# Designing a minibinder for a secreted halobacterial glycoprotein

The target is a secreted glycoprotein from Halobacteria, possibly just one domain of it. The site is a set of strands and neighbouring loops, where charged side chains surround exposed hydrophobic ones. All structures and binding effects described here come from a prediction model, not from laboratory experiments.

Target sequence: MIRRKFLAISGLFLSSGCLPELEDSKDSEFLISNKRDSELDVSIRLKGGERGFAVEGFMLDSGETGQFAAGFVGVAKNMTVVAKILSPQEATYQQKEIPVGIPEYDIRIQPNSISVVWVAH

Starting minibinder, 67 residues: DLLKLLKEKGLSEDEVWEVAQIVQREYIKSKDPEYKKEIFEALKIFAESNGFTVRKKGTRFEFIRIQ

Folding the sequences together gives this model.
Amino acid sequence: MIRRKFLAISGLFLSSGCLPELEDSKDSEFLISNKRDSELDVSIRLKGGERGFAVEGFMLDSGETGQFAAGFVGVAKNMTVVAKILSPQEATYQQKEIPVGIPEYDIRIQPNSISVVWVAH
Amino acid sequence: DLLKLLKEKGLSEDEVWEVAQIVQREYIKSKDPEYKKEIFEALKIFAESNGFTVRKKGTRFEFIRIQ
């Protein structure tokens, strides 16, 4: 169910496009692991700062791992991962303060939480 | 009804995300290429009226705020 919210306008800052030298960035890999014992229908949101977000979806059997790639170069230092379980029972979980720029993340969907892990180098 | 959701304006980022995940799920489930094209184009118009450009990479939808 969609709920309308009035926009809390964090001011519109016209930064006239100051462009540092553009560097190509690589997408990061995201693994999505179903650690529950039932099939899940899940939507994943990646949000890095104010610039935008990405949405991906999976139907994952128990123990299955899905995969996608995404990048957030130049958007923020940290991201938030949101997982919305659509079936068998609706629930939403999130983990904030995840550093961007890691080559691979593992999003683990556990019985009552998510756990986003990565290997720092 | 999906078409009603796609006519809303003035939505927050969280609300745009809620609509986007519904459309993305319909997109994944459909086997009709013309329907998939139609719902993505409708999503694109919806997103633009709510302040986002959208890119599609396979089944992943990326929403980038218009400055």

The binder lays its second helix across the target's R45, F53 and K84, while its second strand pairs with the target's backbone at R51, F53 and V55. Each design makes changes to the parent, the best binder so far.

## The helix and the strand end near target F53

What does E13->W + Q21->L do to the binder's helix? The design ranks lower than the parent. Binder E13 forms a salt bridge with target R45 and touches F53, whereas tryptophan lies against the target's K47, G52 and F53 without that charge pairing. At binder position 21, leucine rests on target V55, which glutamine only grazes. Losing the salt bridge may be the cost, but the two changes cannot be separated.

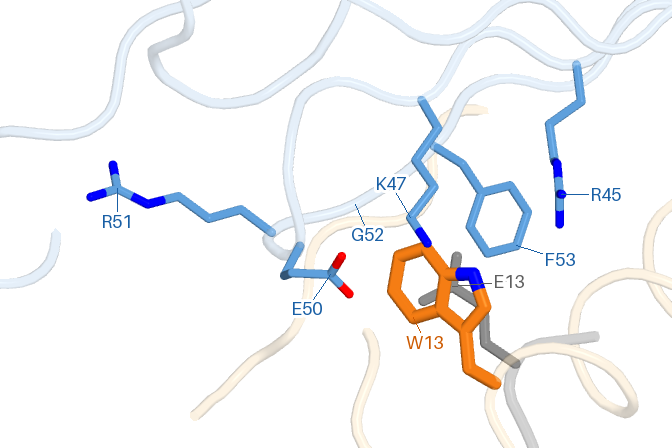
The binder's E13->W is shown near target R45, K47 and F53, with the old side chain gray, the new one orange and target residues blue. Each close-up shows one of several predicted models, with close polar atoms joined by dashes; the text follows the consensus of the predictions, so the two can differ.

How does R65->M fare at the end of the binder's second strand? Its rank is about level with the parent's, so the parent stays. Methionine gives up a hydrogen bond to the backbone of target E50, but keeps the backbone pairing with target R51 and leans against that residue. The main chain may matter more here than the side chain.

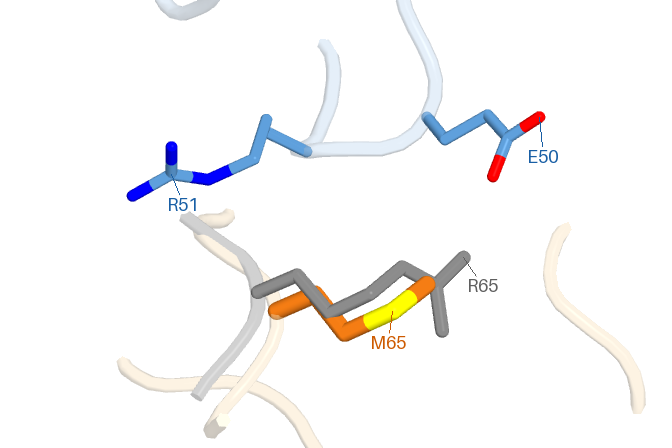
The binder's R65->M is shown with target E50 and R51.

What happens with W17->I, in the middle of the helix? This change is predicted to boost binding, and the design becomes the parent. Tryptophan spans the target's R45, F53, V82 and K84; isoleucine sits against R45, K47 and F53, and the pose shifts. Binder V16 now reaches target F53, binder A20 reaches target V55, and binder E18 switches its salt bridge from target K84 to R45. Binder I28 loses target G57, but the smaller side chain plausibly lets the helix settle better overall.

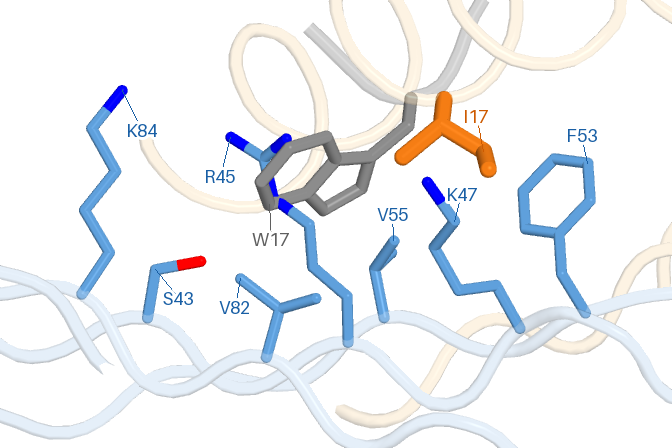
The binder's W17->I is shown among target R45, K47, F53, V82 and K84.

And V16->W, next door? By the model, this design is less likely to bind. Both side chains touch target F53. With tryptophan, binder A20 gains contact with that ring while binder E13 loses it, and binder R65 drops a hydrogen bond to the backbone of target G49. Crowding is a possible reason, although gains elsewhere leave the contacts inconclusive.

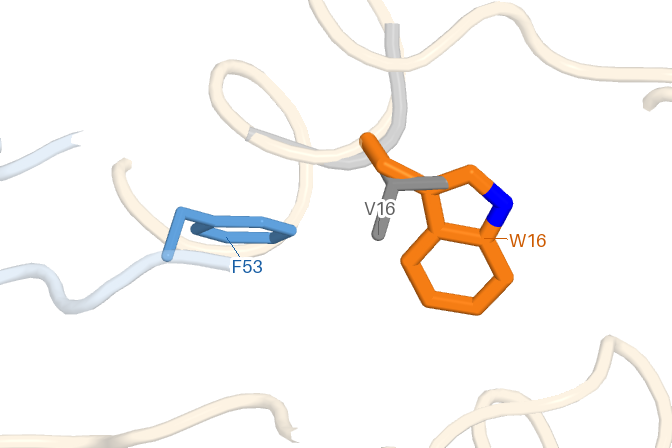
The binder's V16->W is shown beside target F53, with the old binder laid onto the new pose.

## Around target R45 and E56

Where does I17->W + T59->N leave the design? It ranks worse. The restored tryptophan reaches the target's V82 and K84 again, while binder V16 loses target F53 and the helix's salt bridges rearrange. In the binder's loop, T59 hydrogen bonds to target E56, but asparagine hardly reaches it. The result fits the earlier preference for isoleucine, though the loop change may contribute too.

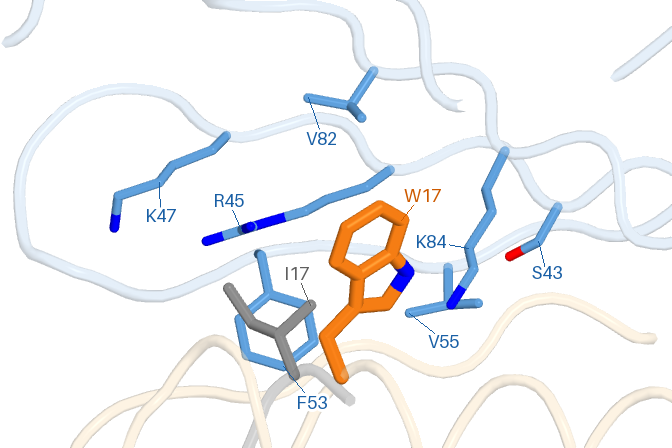
The binder's I17->W is shown with target R45, F53, V55, V82 and K84.

What is the effect of E18->L? It is predicted to diminish binding. Binder E18 pairs with the positive charge of target R45, which leucine only brushes. Binder R65 also loses its bond to the backbone of target G49. The likeliest explanation is that a salt bridge is given up with almost no hydrophobic contact in return.

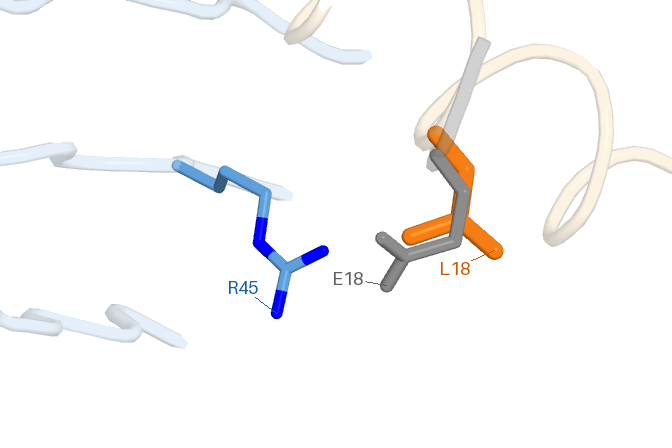
The binder's E18->L is shown next to target R45.

How does I17->Q compare? The ranking is essentially unchanged, and isoleucine stays. Glutamine no longer touches target K47, but still lies against target R45 and F53 and adds a hydrogen bond to R45. Since isoleucine and glutamine do equally well and tryptophan does worse, moderate size seems to count for more than hydrophobicity here.

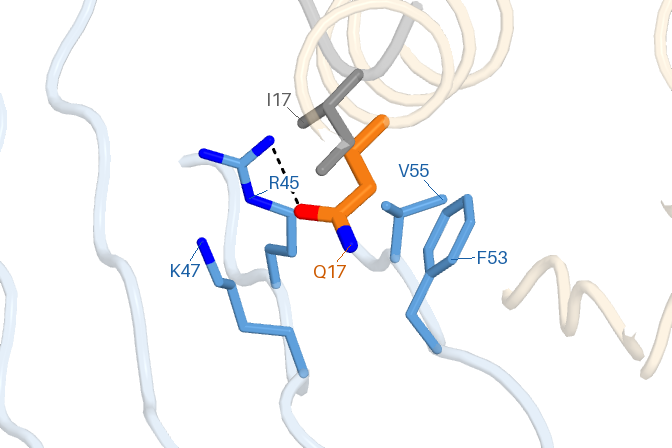
The binder's I17->Q is shown with target R45, K47 and F53.

What comes of R25->M + R60->Q, in the helix and second strand respectively? The design is predicted to bind more tightly and becomes the parent. Binder M25 gives up arginine's salt bridge with target D41, yet touches both D41 and L86. Binder Q60 loses target F68 but keeps contact with A54 and E56 and a hydrogen bond to the backbone of A69.

Binder Q24 also gains a hydrogen bond to the backbone of target G57, and binder I28 settles against target G57 and F58. Closer seating of this end of the helix may explain the gain, which cannot be assigned to either change alone.

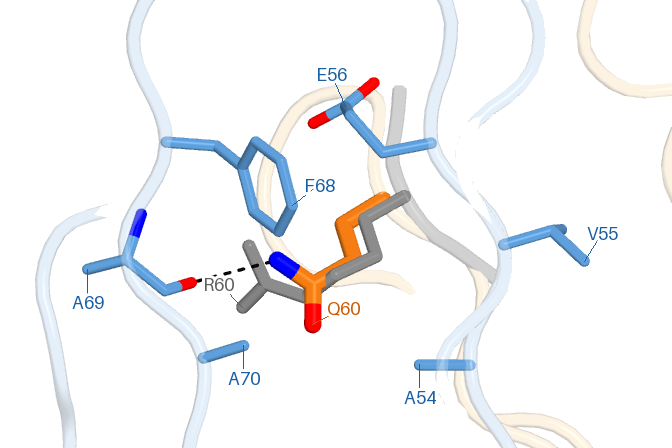
The binder's R60->Q is shown with target A54, E56, F68 and A69.

What does the model make of E18->D + T59->N? The design ranks far lower. The shorter aspartate still forms a salt bridge with target R45. However, binder N59 loses threonine's hydrogen bond to target E56, and binder Q24 loses its own, although binder Q60 gains one. Binder R55 also comes close to the like-charged target R51. Disruption around E56 is a plausible cause, but neither change is tested alone.

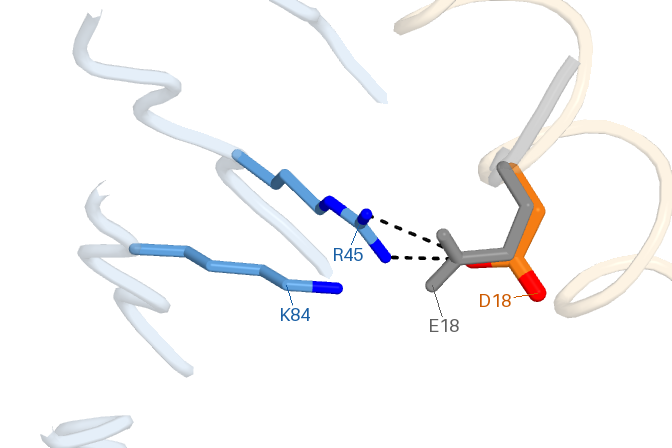
The binder's E18->D is shown near target R45 and K84.

## The middle of the helix, over target V55

What follows from Q24->L? Predicted binding is much weaker. Leucine lies against target V55 and E56 as glutamine does, but cannot hydrogen bond to E56 or the backbone of G57. Binder A20 also loses target V55, and binder I28 loses target F58. A new bond from binder Q60 to target E56 does not make up for this, suggesting that glutamine's amide anchors the helix.

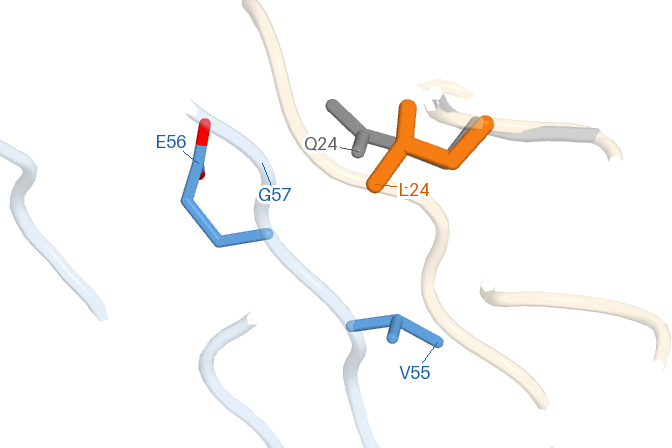
The binder's Q24->L is shown against target V55, E56 and G57.

How does Q21->E turn out? It ranks about the same and is not kept. Binder Q21 hydrogen bonds to target S43 and R45; glutamate instead forms salt bridges with target R45 and K84 and touches L86. Meanwhile, binder A20 and F61 lose side-chain contact with target V55. The gains and losses may cancel, and exposed salt bridges often add little because they compete with water.

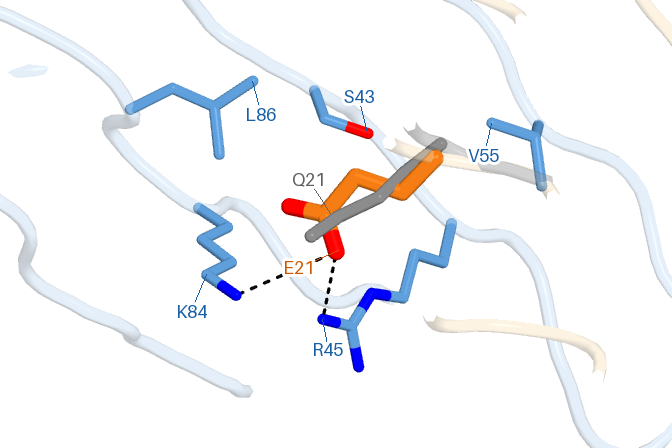
The binder's Q21->E is shown with target S43, R45, K84 and L86.

What about E18->D + Q24->L together? By the model, this design is far less likely to bind. Binder D18 keeps the salt bridge to target R45, while binder L24 again lacks the hydrogen bonds to target E56 and G57. Q24->L alone causes a large drop, so this result says little about aspartate.

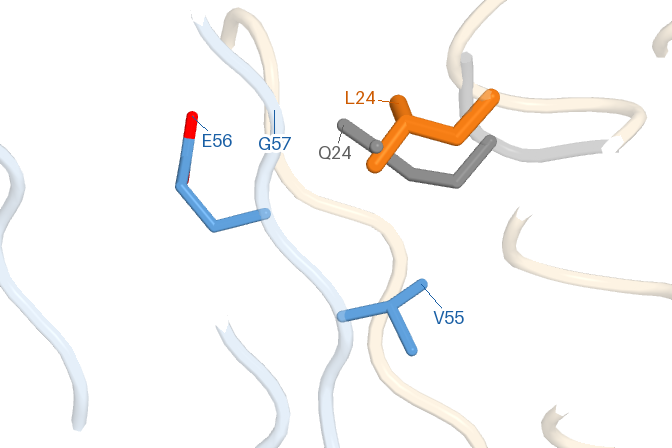
The binder's Q24->L is shown with target V55, E56 and G57.

And if the pair is I17->W + Q24->L? The design ranks worse than the parent. Tryptophan trades contact with target K47 for V55 and V82, and leucine touches target V55, E56 and G57 without hydrogen bonding. Binder A20 and F61 lose side-chain contact with V55. The drop is smaller than with Q24->L alone, which the contacts do not clearly explain; the effects of changes need not add up.

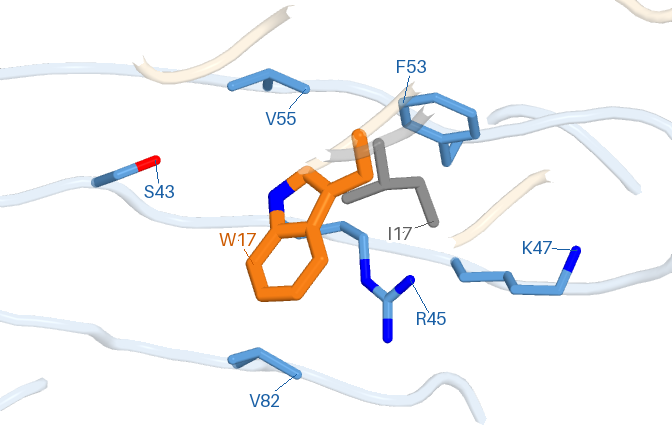
The binder's I17->W is shown among target R45, K47, F53, V55 and V82.

## The binder's strands

What does R55->H do in the binder's first strand? It leaves the ranking much as it is, and the parent stays. Neither side chain makes lasting contact with the target, which probably explains the tolerance. Binder A20 loses its contact with target V55 at no apparent cost.

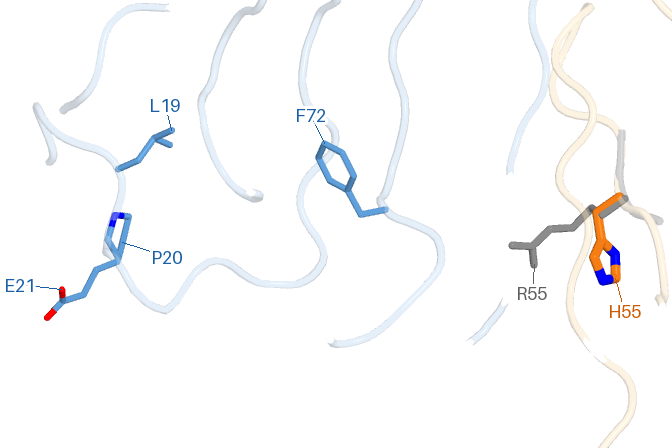
The binder's R55->H is shown with target L19, P20, E21 and F72.

How does F61->V + F63->M affect the second strand? The design is predicted to bind far more weakly. Both positions keep their backbone hydrogen bonds, to target V55 and F53 respectively, and binder M63 still touches F53. Valine, however, loses phenylalanine's side-chain contact with target V55, and binder A20 loses V55 too. Backbone pairing alone seems insufficient. The rings may both cover the target and support the binder's fold, though their separate roles are unresolved.

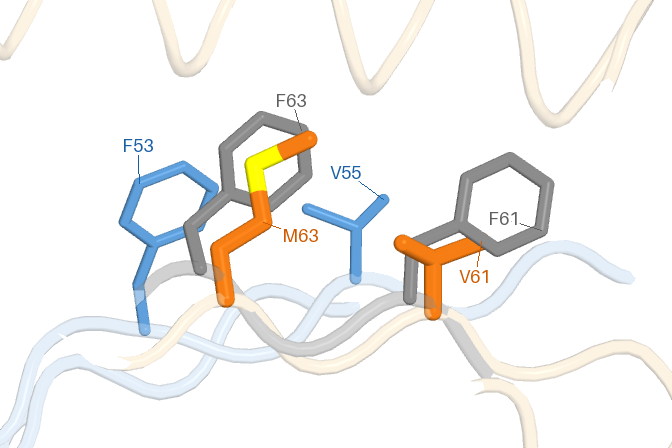
The binder's F61->V and F63->M are shown with target F53 and V55.

What is the result of T53->E + F61->I? It ranks lower. Binder position 53, in the first strand, stays clear of the target with either residue. Binder I61 keeps the backbone pairing with target V55 but loses the side-chain contact, and binder Q24 loses its hydrogen bond to target E56. Removing the ring is the more direct explanation, although an indirect effect of the glutamate remains possible.

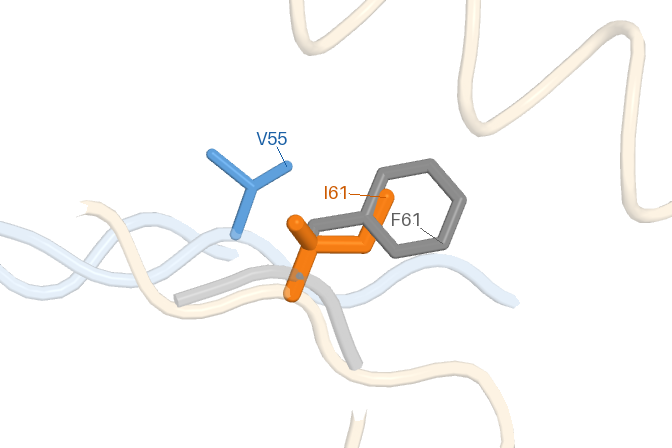
The binder's F61->I is shown beside target V55.

## What this target wants from a binder

The best design carries W17->I + R25->M + R60->Q. It ranks far higher than the starting binder, and its interface is predicted with confidence.

Final sequence: DLLKLLKEKGLSEDEVIEVAQIVQMEYIKSKDPEYKKEIFEALKIFAESNGFTVRKKGTQFEFIRIQ

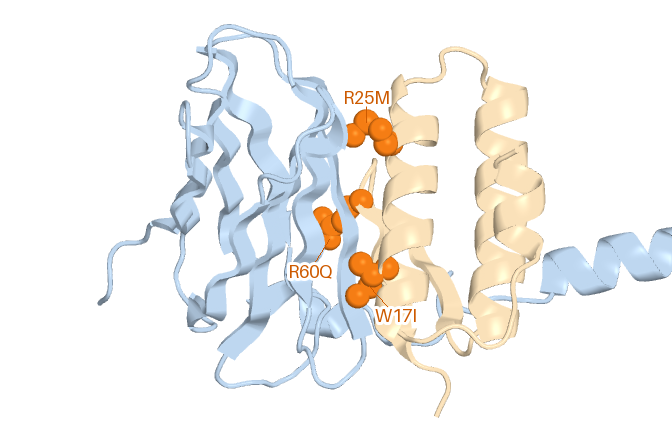
The final complex is shown with the target pale blue, the binder pale orange and the side chains that differ from the start as orange spheres.

The predictions favor a strand paired with the target's backbone at R51, F53 and V55, with a helix seated alongside. On that strand, they favor keeping binder F61 and F63 over target V55 and F53. On the helix, they favor a small residue at 16 and a medium one, isoleucine or glutamine, at 17. Glutamate at 18 supplies a partner for target R45, and glutamine at 24 hydrogen bonds to target E56 and G57, with binder T59 also engaging E56. Binder M25 and Q60 are favored as a pair over the original arginines, while binder positions 21, 55 and 65 tolerate glutamate, histidine and methionine respectively.

The predictions argue against tryptophan at binder position 16 or 17 and against leucine in place of the polar residues at 18 or 24. They also disfavor shrinking the strand's aromatic side chains or using asparagine at 59, though those changes appear only in combinations.